# Nanobody mutations against Pseudomonas ribosome modulation factor

The target is ribosome modulation factor from Pseudomonas: MAVDLPIPAPSGFDCWNRSLQGAFKKGVLAFLDGKPVSDCPYRDKRKDDGRLSWSRSYITAWHSGYQHCQRQQEAASE

The starting nanobody binder, numbered sequentially along its chain, is: EVQLVESGGGLVQAGGSLRLSCVASGIDLILLNAAWYRQPPGNERDWVATIDLFETNYADSVKGRFTVSRDNAKNTLYLQMNSLEPEDTATYYCWDFFIQIWGQGTLVTVSS

Folding the sequences together gives this model.
Amino acid sequence: MAVDLPIPAPSGFDCWNRSLQGAFKKGVLAFLDGKPVSDCPYRDKRKDDGRLSWSRSYITAWHSGYQHCQRQQEAASE
Amino acid sequence: EVQLVESGGGLVQAGGSLRLSCVASGIDLILLNAAWYRQPPGNERDWVATIDLFETNYADSVKGRFTVSRDNAKNTLYLQMNSLEPEDTATYYCWDFFIQIWGQGTLVTVSS
């Protein structure tokens, strides 16, 4: 079951990994609270490999949520 | 029905170039954290390249020859392959880490 969002979810969100849905939501909430992108709580823990990692995926999901909410507010004001 | 569909494979001579595409459908924010893999005939799937919001990373064997990029408006991931070698012969797959699915693959054959 998909994580609840305070804004409309992106298409296909219910197919995402649930932990990454949570990270996305935290990004949405940070934007709504007026926090800067530097407030991202996730840190890259696997720098040497170069492959996708869960830590990179959480960071990406958080920023995606932040940007998604930002785009939705911009569209609404147009 | 979320799908990843690779295309652009074919037969190319050594030293040539080829551009692969991976189109995502049924989802808006796909391919933000994605990778290309390849499976040479009779071998296991090997990592080729990764892209996320911040950077790209490449396997040592393809650095300087392959470039990954993304077109968010088209929900498409690209792999530009230059200076191709026979050892690059493989079925190439894209992978999305958010939805954790594979595409069907596209075959690249590099002849000497």
């Amino acid at each position: 079951m998909a994580v609840d969002l305070p804004i409309p979810a992106p298409s296909g969100f219910d197919c995402w990994n649930r932990s990454l849905q949570g990270a996305f939501k935290k990004g949405v909430l940070a934007f709504l609270d007026g926090k800067p992108v530097s407030d991202c709580p996730y840190r890259d823990k696997r720098k040497d490999d170069g492959r996708l990692s869960w830590s990179r995926s959480y960071i990406t999901a958080w920023h995606s949520g932040y940007q998604h909410c930002q785009r939705q507010q911009e569209a609404a004001s147009e | 029905e979320v799908q990843l569909v690779e295309s652009g494979g074919g037969l190319v001579q050594a030293g040539g170039s080829l551009r692969l595409s991976c189109v995502a459908s049924g989802i808006d924010l796909i391919l933000l954290n994605a990778a290309w893999y390849r499976q040479p005939p009779g071998n296991e799937r090997d990592w080729v390249a990764t892209i996320d919001l911040f950077e790209t990373n490449y396997a040592d064997s393809v650095k300087g020859r392959f470039t990954v990029s993304r077109d968010n408006a088209k929900n498409t991931l690209y792999l530009q392959m230059n200076s191709l070698e026979p050892e690059d012969t493989a079925t190439y797959y894209c992978w999305d880490f958010f939805i954790q699915i594979w595409g069907q693959g596209t075959l690249v054959t590099v002849s000497s």

All structures here are modeled, so read every effect on binding as a prediction rather than a measurement.

## The CDR1 and CDR3 loops

Problem: With the starting design as the baseline, what is the effect of mutating the binder from D to Q at position 28 and F to D at position 98?

Solution: The pair is predicted to be very harmful, so the baseline stays. Originally, binder D28 hydrogen-bonds with target S11, and binder F98 rests against target W16, L20, T60 and A61. The variant cannot be placed reliably on the target. A charge in that largely nonpolar patch may be costly, but neither mutation is isolated.

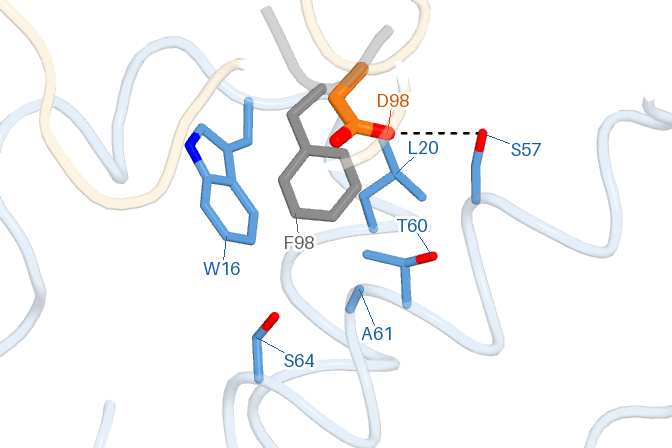
Binder F to D at position 98, with the old side chain gray, the new one orange, and target residues including W16, L20 and T60 blue. These views use one predicted model apiece and draw its polar contacts as dashes; only those that persist from model to model count as bonds in the text.

Problem: How does D to S at position 28 fare?

Solution: It is predicted to be neutral and is not kept. Binder S28 preserves the backbone-to-backbone hydrogen bond with target S11 and makes further hydrogen bonds to that residue, suggesting that the acidic side chain is dispensable.

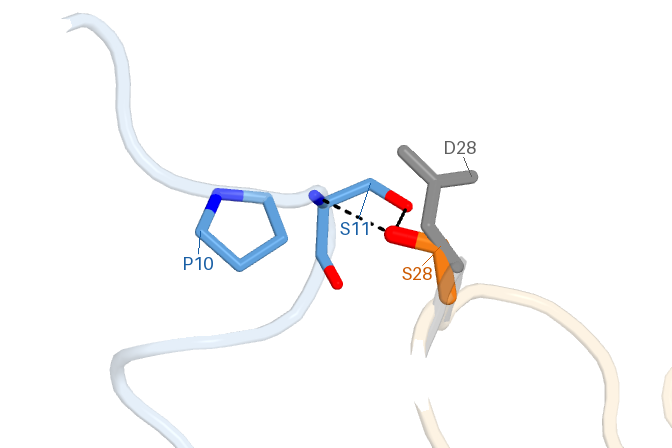
Binder D to S at position 28, beside target P10 and S11.

Problem: What does F to M at position 97, in CDR3, do?

Solution: This mutation is predicted to boost binding and enters the baseline. Binder F97 contacts target L52, S53, W54 and S57, whereas M97 keeps only L52 and W54. Binder A35 and W95 now reach target L52, although binder N33 stops packing against target S57. Flexible methionine may let its neighbors settle around the target's leucine better than a rigid ring does.

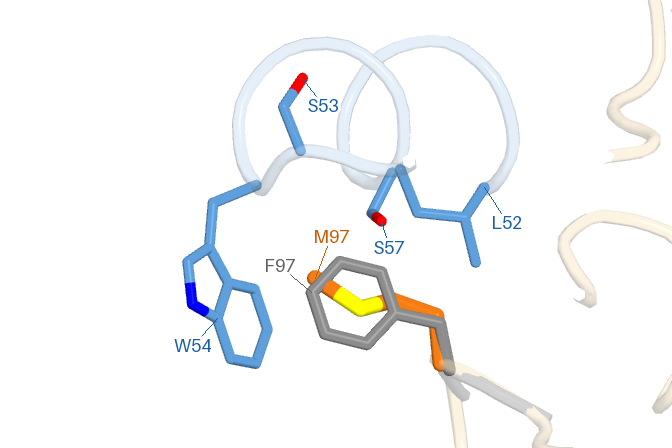
Binder F to M at position 97, with target L52, S53, W54 and S57.

## CDR2 and the surfaces around target L52 and W16

Problem: What follows from T to W at position 50, in CDR2, with F to L at position 98?

Solution: The combination is predicted to be harmless but no better, and the baseline holds. Binder W50 keeps the threonine's contacts with target G50 and L52 and adds R51 and R56. Binder L98 retains target W16 and the backbone hydrogen bond to N17, but gives up L20, T60 and A61. The mutations could offset each other, or both could matter little.

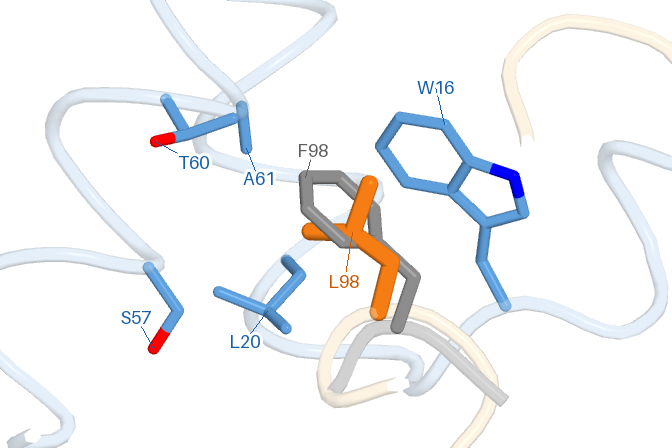
Binder F to L at position 98, with target W16, L20, T60 and A61.

Problem: How does a variant with D to G at position 28 and D to K at position 52 compare?

Solution: It is expected to be a much weaker binder and is discarded. In the baseline, binder D28 bonds to the backbone of target S11, and binder D52 forms a salt bridge with target R56. No dependable arrangement emerges for the variant. Repulsion between lysine and arginine is plausible, though the glycine's share is not separated here.

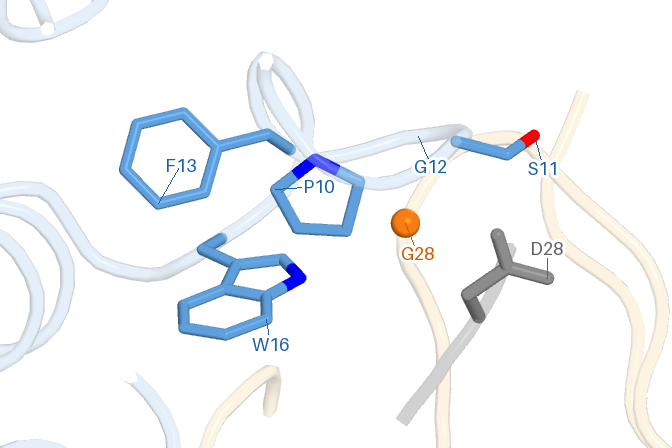
Binder D to G at position 28, with the variant laid onto the earlier design's pose near target S11, G12 and W16.

Problem: What is the effect of A to V at position 35, in CDR1?

Solution: The prediction is neutral, so alanine stays. Either side chain contacts target L52. Binder W47 and T50 lose their contacts with target G50, and binder L53 loses target H63, without an evident net cost.

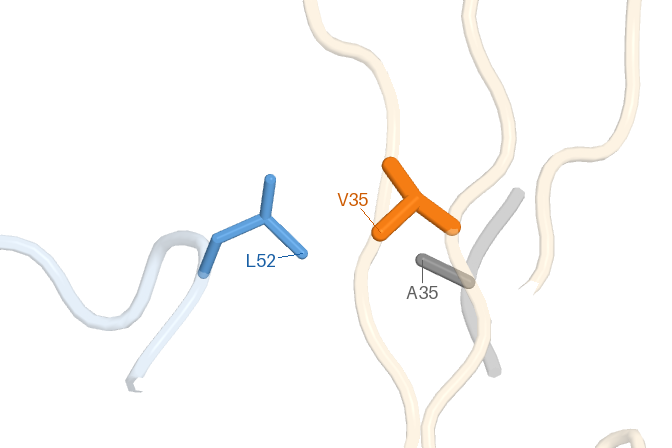
Binder A to V at position 35, next to target L52.

Problem: What happens with F to A at position 98?

Solution: The mutation is predicted to be harmless, though it is not adopted. Binder A98 loses the ring's contacts with target L20, T60 and A61, yet still touches W16 and hydrogen-bonds to the N17 backbone. Those retained interactions may matter more than the ring's broad reach.

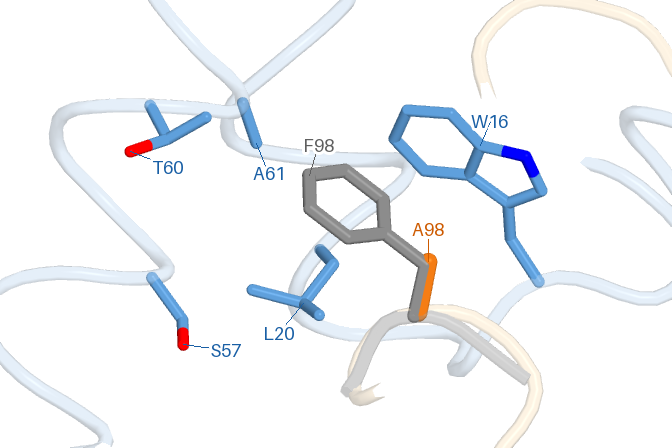
Binder F to A at position 98, with target W16, L20, T60 and A61.

Problem: How does D to G at position 52 affect the design?

Solution: It is predicted to diminish binding, and aspartate is retained. The salt bridge to target R56 vanishes, leaving binder G52 without a persistent contact. Binder F54 also loses target I59, while binder Q100 gains a hydrogen bond to target N17. The missing charge pair is the likely cost, although glycine may also loosen CDR2.

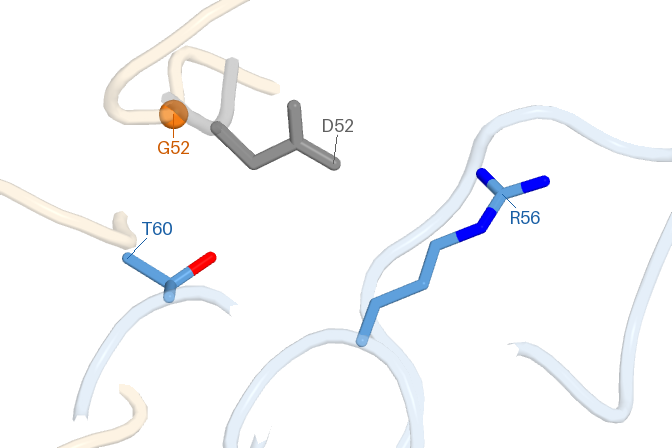
Binder D to G at position 52, near target R56 and T60.

Problem: What comes of M to F at position 97 together with F to W at position 98?

Solution: The variant underperforms in silico and is dropped. Binder F97 regains target S53 and S57, while binder A35 loses target L52. Binder W98 covers the old patch and hydrogen-bonds to target S57, but lacks the backbone bond to N17. Undoing the methionine mutation could explain the decline, so tryptophan cannot be singled out.

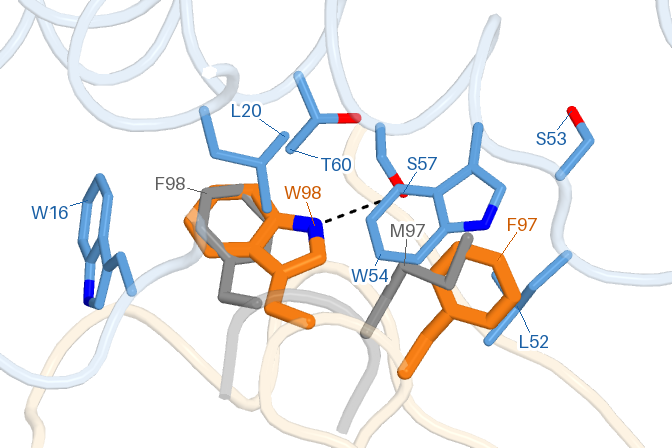
Binder M to F at position 97 and F to W at position 98, with target W16, L52, W54 and S57.

Problem: How do N to D at position 57 and I to W at position 99 fare together?

Solution: They are predicted to be strongly deleterious, and neither is kept. In the baseline, binder N57 in CDR2 lies against target G50, and binder I99 in CDR3 against target C15 and W16. The variant's placement is too uncertain to read contacts from. Crowding by tryptophan or an ill-suited new charge could be responsible.

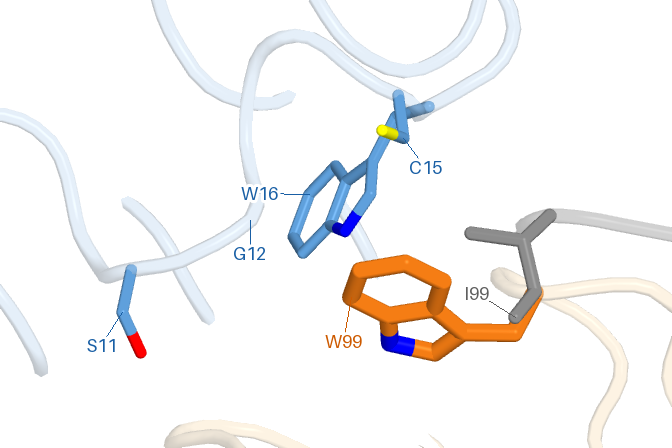
Binder I to W at position 99, with target S11, G12, C15 and W16.

Problem: What results from L to K at position 29 with A to V at position 35?

Solution: A far weaker binder is expected, so the baseline is unchanged. Binder L29 in CDR1 ordinarily nestles against target P10, W16 and F24, and binder A35 against target L52, but the variant yields no trustworthy complex. Since V35 alone is predicted to be neutral, the likelier cause is charged lysine facing a nonpolar surface.

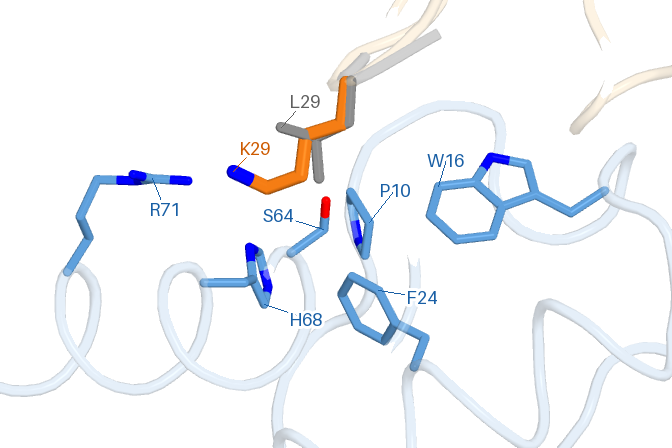
Binder L to K at position 29, with target residues including P10, W16 and F24.

Problem: What do I to T at position 51 and F to L at position 98 do?

Solution: Together they are predicted to be harmful and are set aside. Binder I51 only grazes target L52, and T51 makes no lasting contact. Binder L98 again keeps just target W16 and N17. Smaller nonpolar residues at position 98 seem tolerated in other variants, which points toward T51, perhaps through the shape of CDR2. The contacts alone do not explain it.

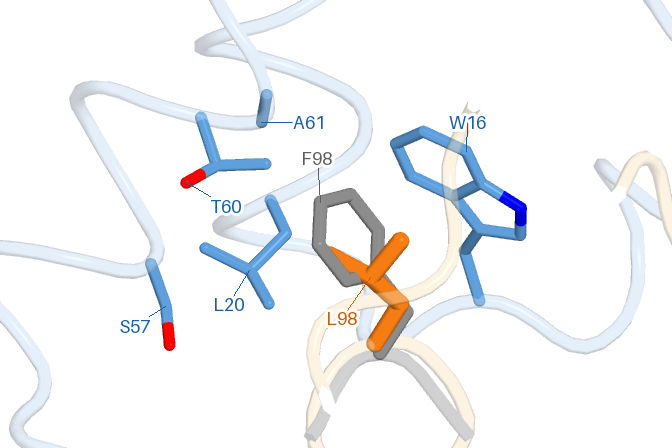
Binder F to L at position 98, beside target W16, L20, S57, T60 and A61.

## CDR1 and its CDR2 neighbors

Problem: How does A to Y at position 35 compare with the baseline?

Solution: It underperforms in silico, so alanine remains. Despite its size, binder Y35 only brushes target L52. CDR1 contacts rearrange: binder I27 and D28 lose target G12 and S11, while binder G26 bonds to target G12 and binder L31 reaches target P10 and S64. A site that accepts alanine or valine may be too tight for a ring.

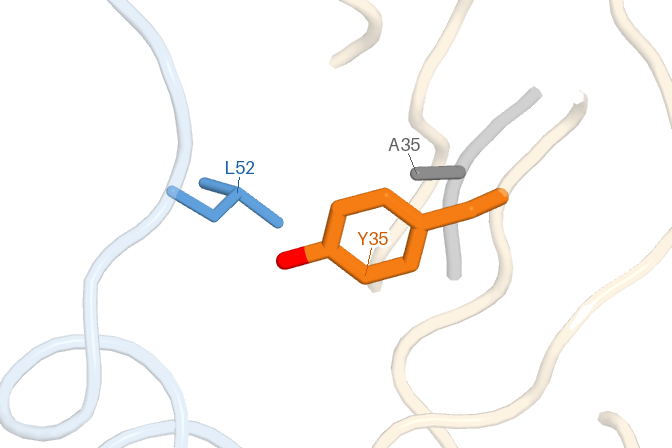
Binder A to Y at position 35, next to target L52.

Problem: What is the effect of N to A at position 33?

Solution: It is predicted to be neutral and is not carried forward. Binder N33 hydrogen-bonds to target S57 and touches T60, whereas binder A33 merely skims target L52. Binder A35 and M97 also lose contact with that leucine. The asparagine's interactions apparently bring little net benefit.

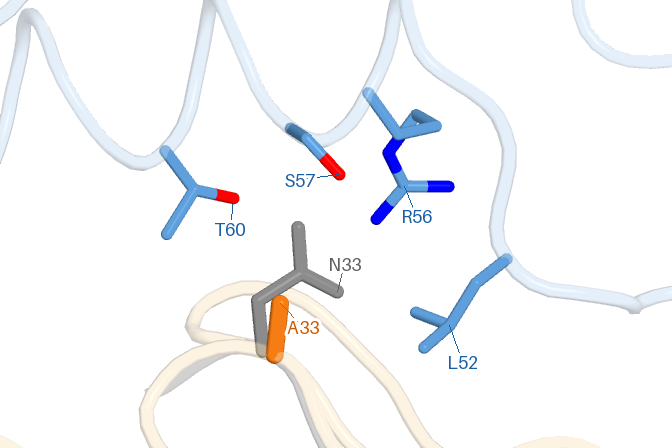
Binder N to A at position 33, with target L52, R56, S57 and T60.

Problem: What happens with D to G at position 28 and L to V at position 53?

Solution: The variant outperforms the baseline in silico and replaces it. Binder position 28 goes from a backbone bond with target S11 to glancing contact with S11 and W16. Binder position 53 trades target H63 for a light touch on T60, and binder Q100 gains a hydrogen bond to target N17. These contacts do not clearly explain the gain, and neither mutation can take sole credit.

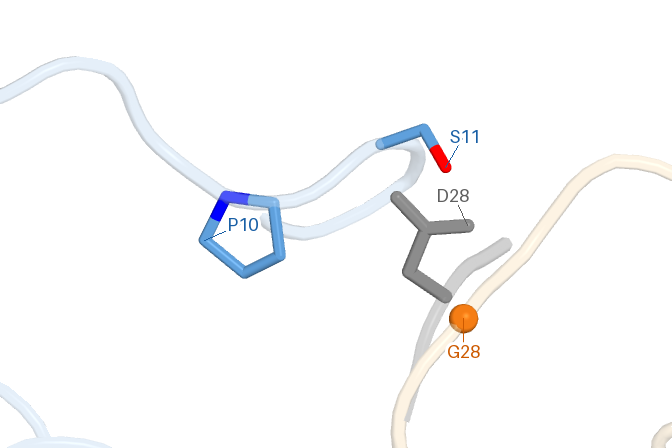
Binder D to G at position 28, beside target P10 and S11.

Problem: What follows from N to Y at position 33 with E to D at position 55?

Solution: The pair is predicted to be beneficial, and both join the baseline. Where binder N33 contacts target S57 and T60, binder Y33 lies against target L52, R56 and S57 and hydrogen-bonds to the S53 backbone. Binder D55 keeps the glutamate's salt bridge to target R56 but not to R46. Binder L29 shifts from target P10 and W16 to G12, as binder L32 picks up target W16. Tyrosine's mix of packing and hydrogen bonding may help, but it is not tested alone.

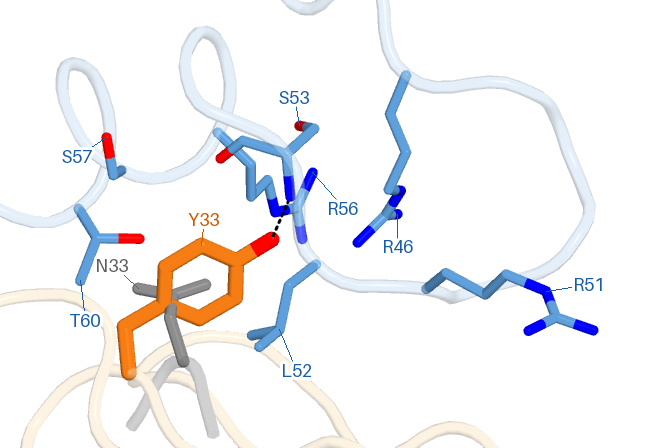
Binder N to Y at position 33, with target residues including L52, S53, R56 and S57.

Problem: How do L to S at position 29 and I to L at position 30 fare?

Solution: The variant is expected to be a weaker binder and is not kept. Binder S29 touches target P10 instead of G12, and binder L30 grazes target W16, where isoleucine has no consistent contact. Losing nonpolar bulk at position 29 may be the cost, though this pair cannot establish that.

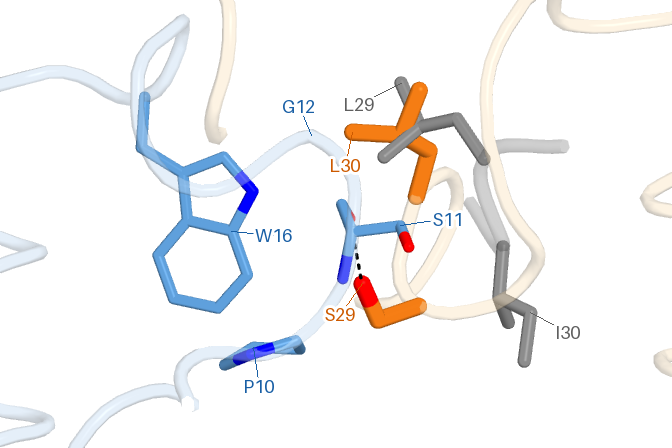
Binder L to S at position 29 and I to L at position 30, with the old binder laid onto the new pose near target P10, G12 and W16.

Problem: What comes of D to N at position 55 with N to F at position 57?

Solution: These mutations are predicted to diminish binding sharply, and the baseline stands. Uncharged binder N55 loses the salt bridge to target R56, while binder F57 still meets target G50. Binder T50 loses target L52, and CDR1 contacts shift. The lost charge is a reasonable suspect, echoing position 52, but phenylalanine may contribute.

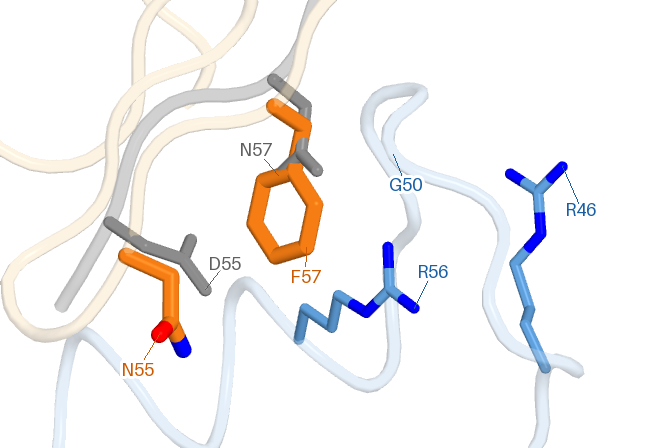
Binder D to N at position 55 and N to F at position 57, with target R46, G50 and R56.

Problem: What does L to S at position 29 do by itself?

Solution: It is predicted to be deleterious, so leucine stays. Binder S29 gives up target G12 and scarcely reaches S11, and the backbone of binder G28 loses a hydrogen bond to target S11. New contacts from binder I27 and M97 do not make up the difference. Together with the lysine variant, this suggests that position 29 favors a nonpolar side chain.

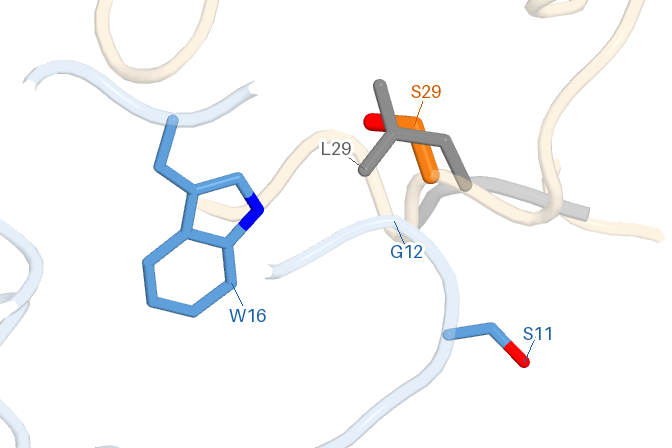
Binder L to S at position 29, with target S11, G12 and W16.

## The whole interface

The best design overall is: EVQLVESGGGLVQAGGSLRLSCVASGIGLILLYAAWYRQPPGNERDWVATIDVFDTNYADSVKGRFTVSRDNAKNTLYLQMNSLEPEDTATYYCWDMFIQIWGQGTLVTVSS

It carries D to G at position 28, N to Y at position 33, L to V at position 53, E to D at position 55 and F to M at position 97. It is expected to be a much stronger binder than the starting design, and its interface is modeled with confidence.

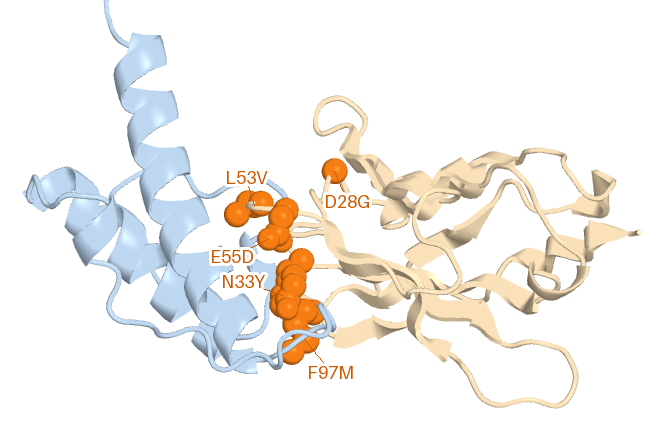
The final complex, with the target pale blue, the binder pale orange, and side chains that differ from the start as orange spheres.

Against this target, the predictions favor acidic side chains at binder positions 52 and 55, both paired with target R56. Around target L52 and W54, they favor flexible methionine at binder position 97 and a small residue at binder position 35. Binder Y33 is favored in combination with D55, as is binder G28 with V53.

Near target P10 to W16, the models prefer nonpolar leucine at binder position 29. Binder position 98 accepts phenylalanine or alanine, and apparently leucine, each of which keeps contact with target W16 and the N17 backbone. Binder I99 beside it covers target C15 and W16.

The predictions argue against removing the negative charges facing target R56, placing a polar residue at binder position 29, or fitting a large ring at binder position 35. Aspartate at binder position 98 and tryptophan at 99 also warrant caution, although each appears only alongside another mutation.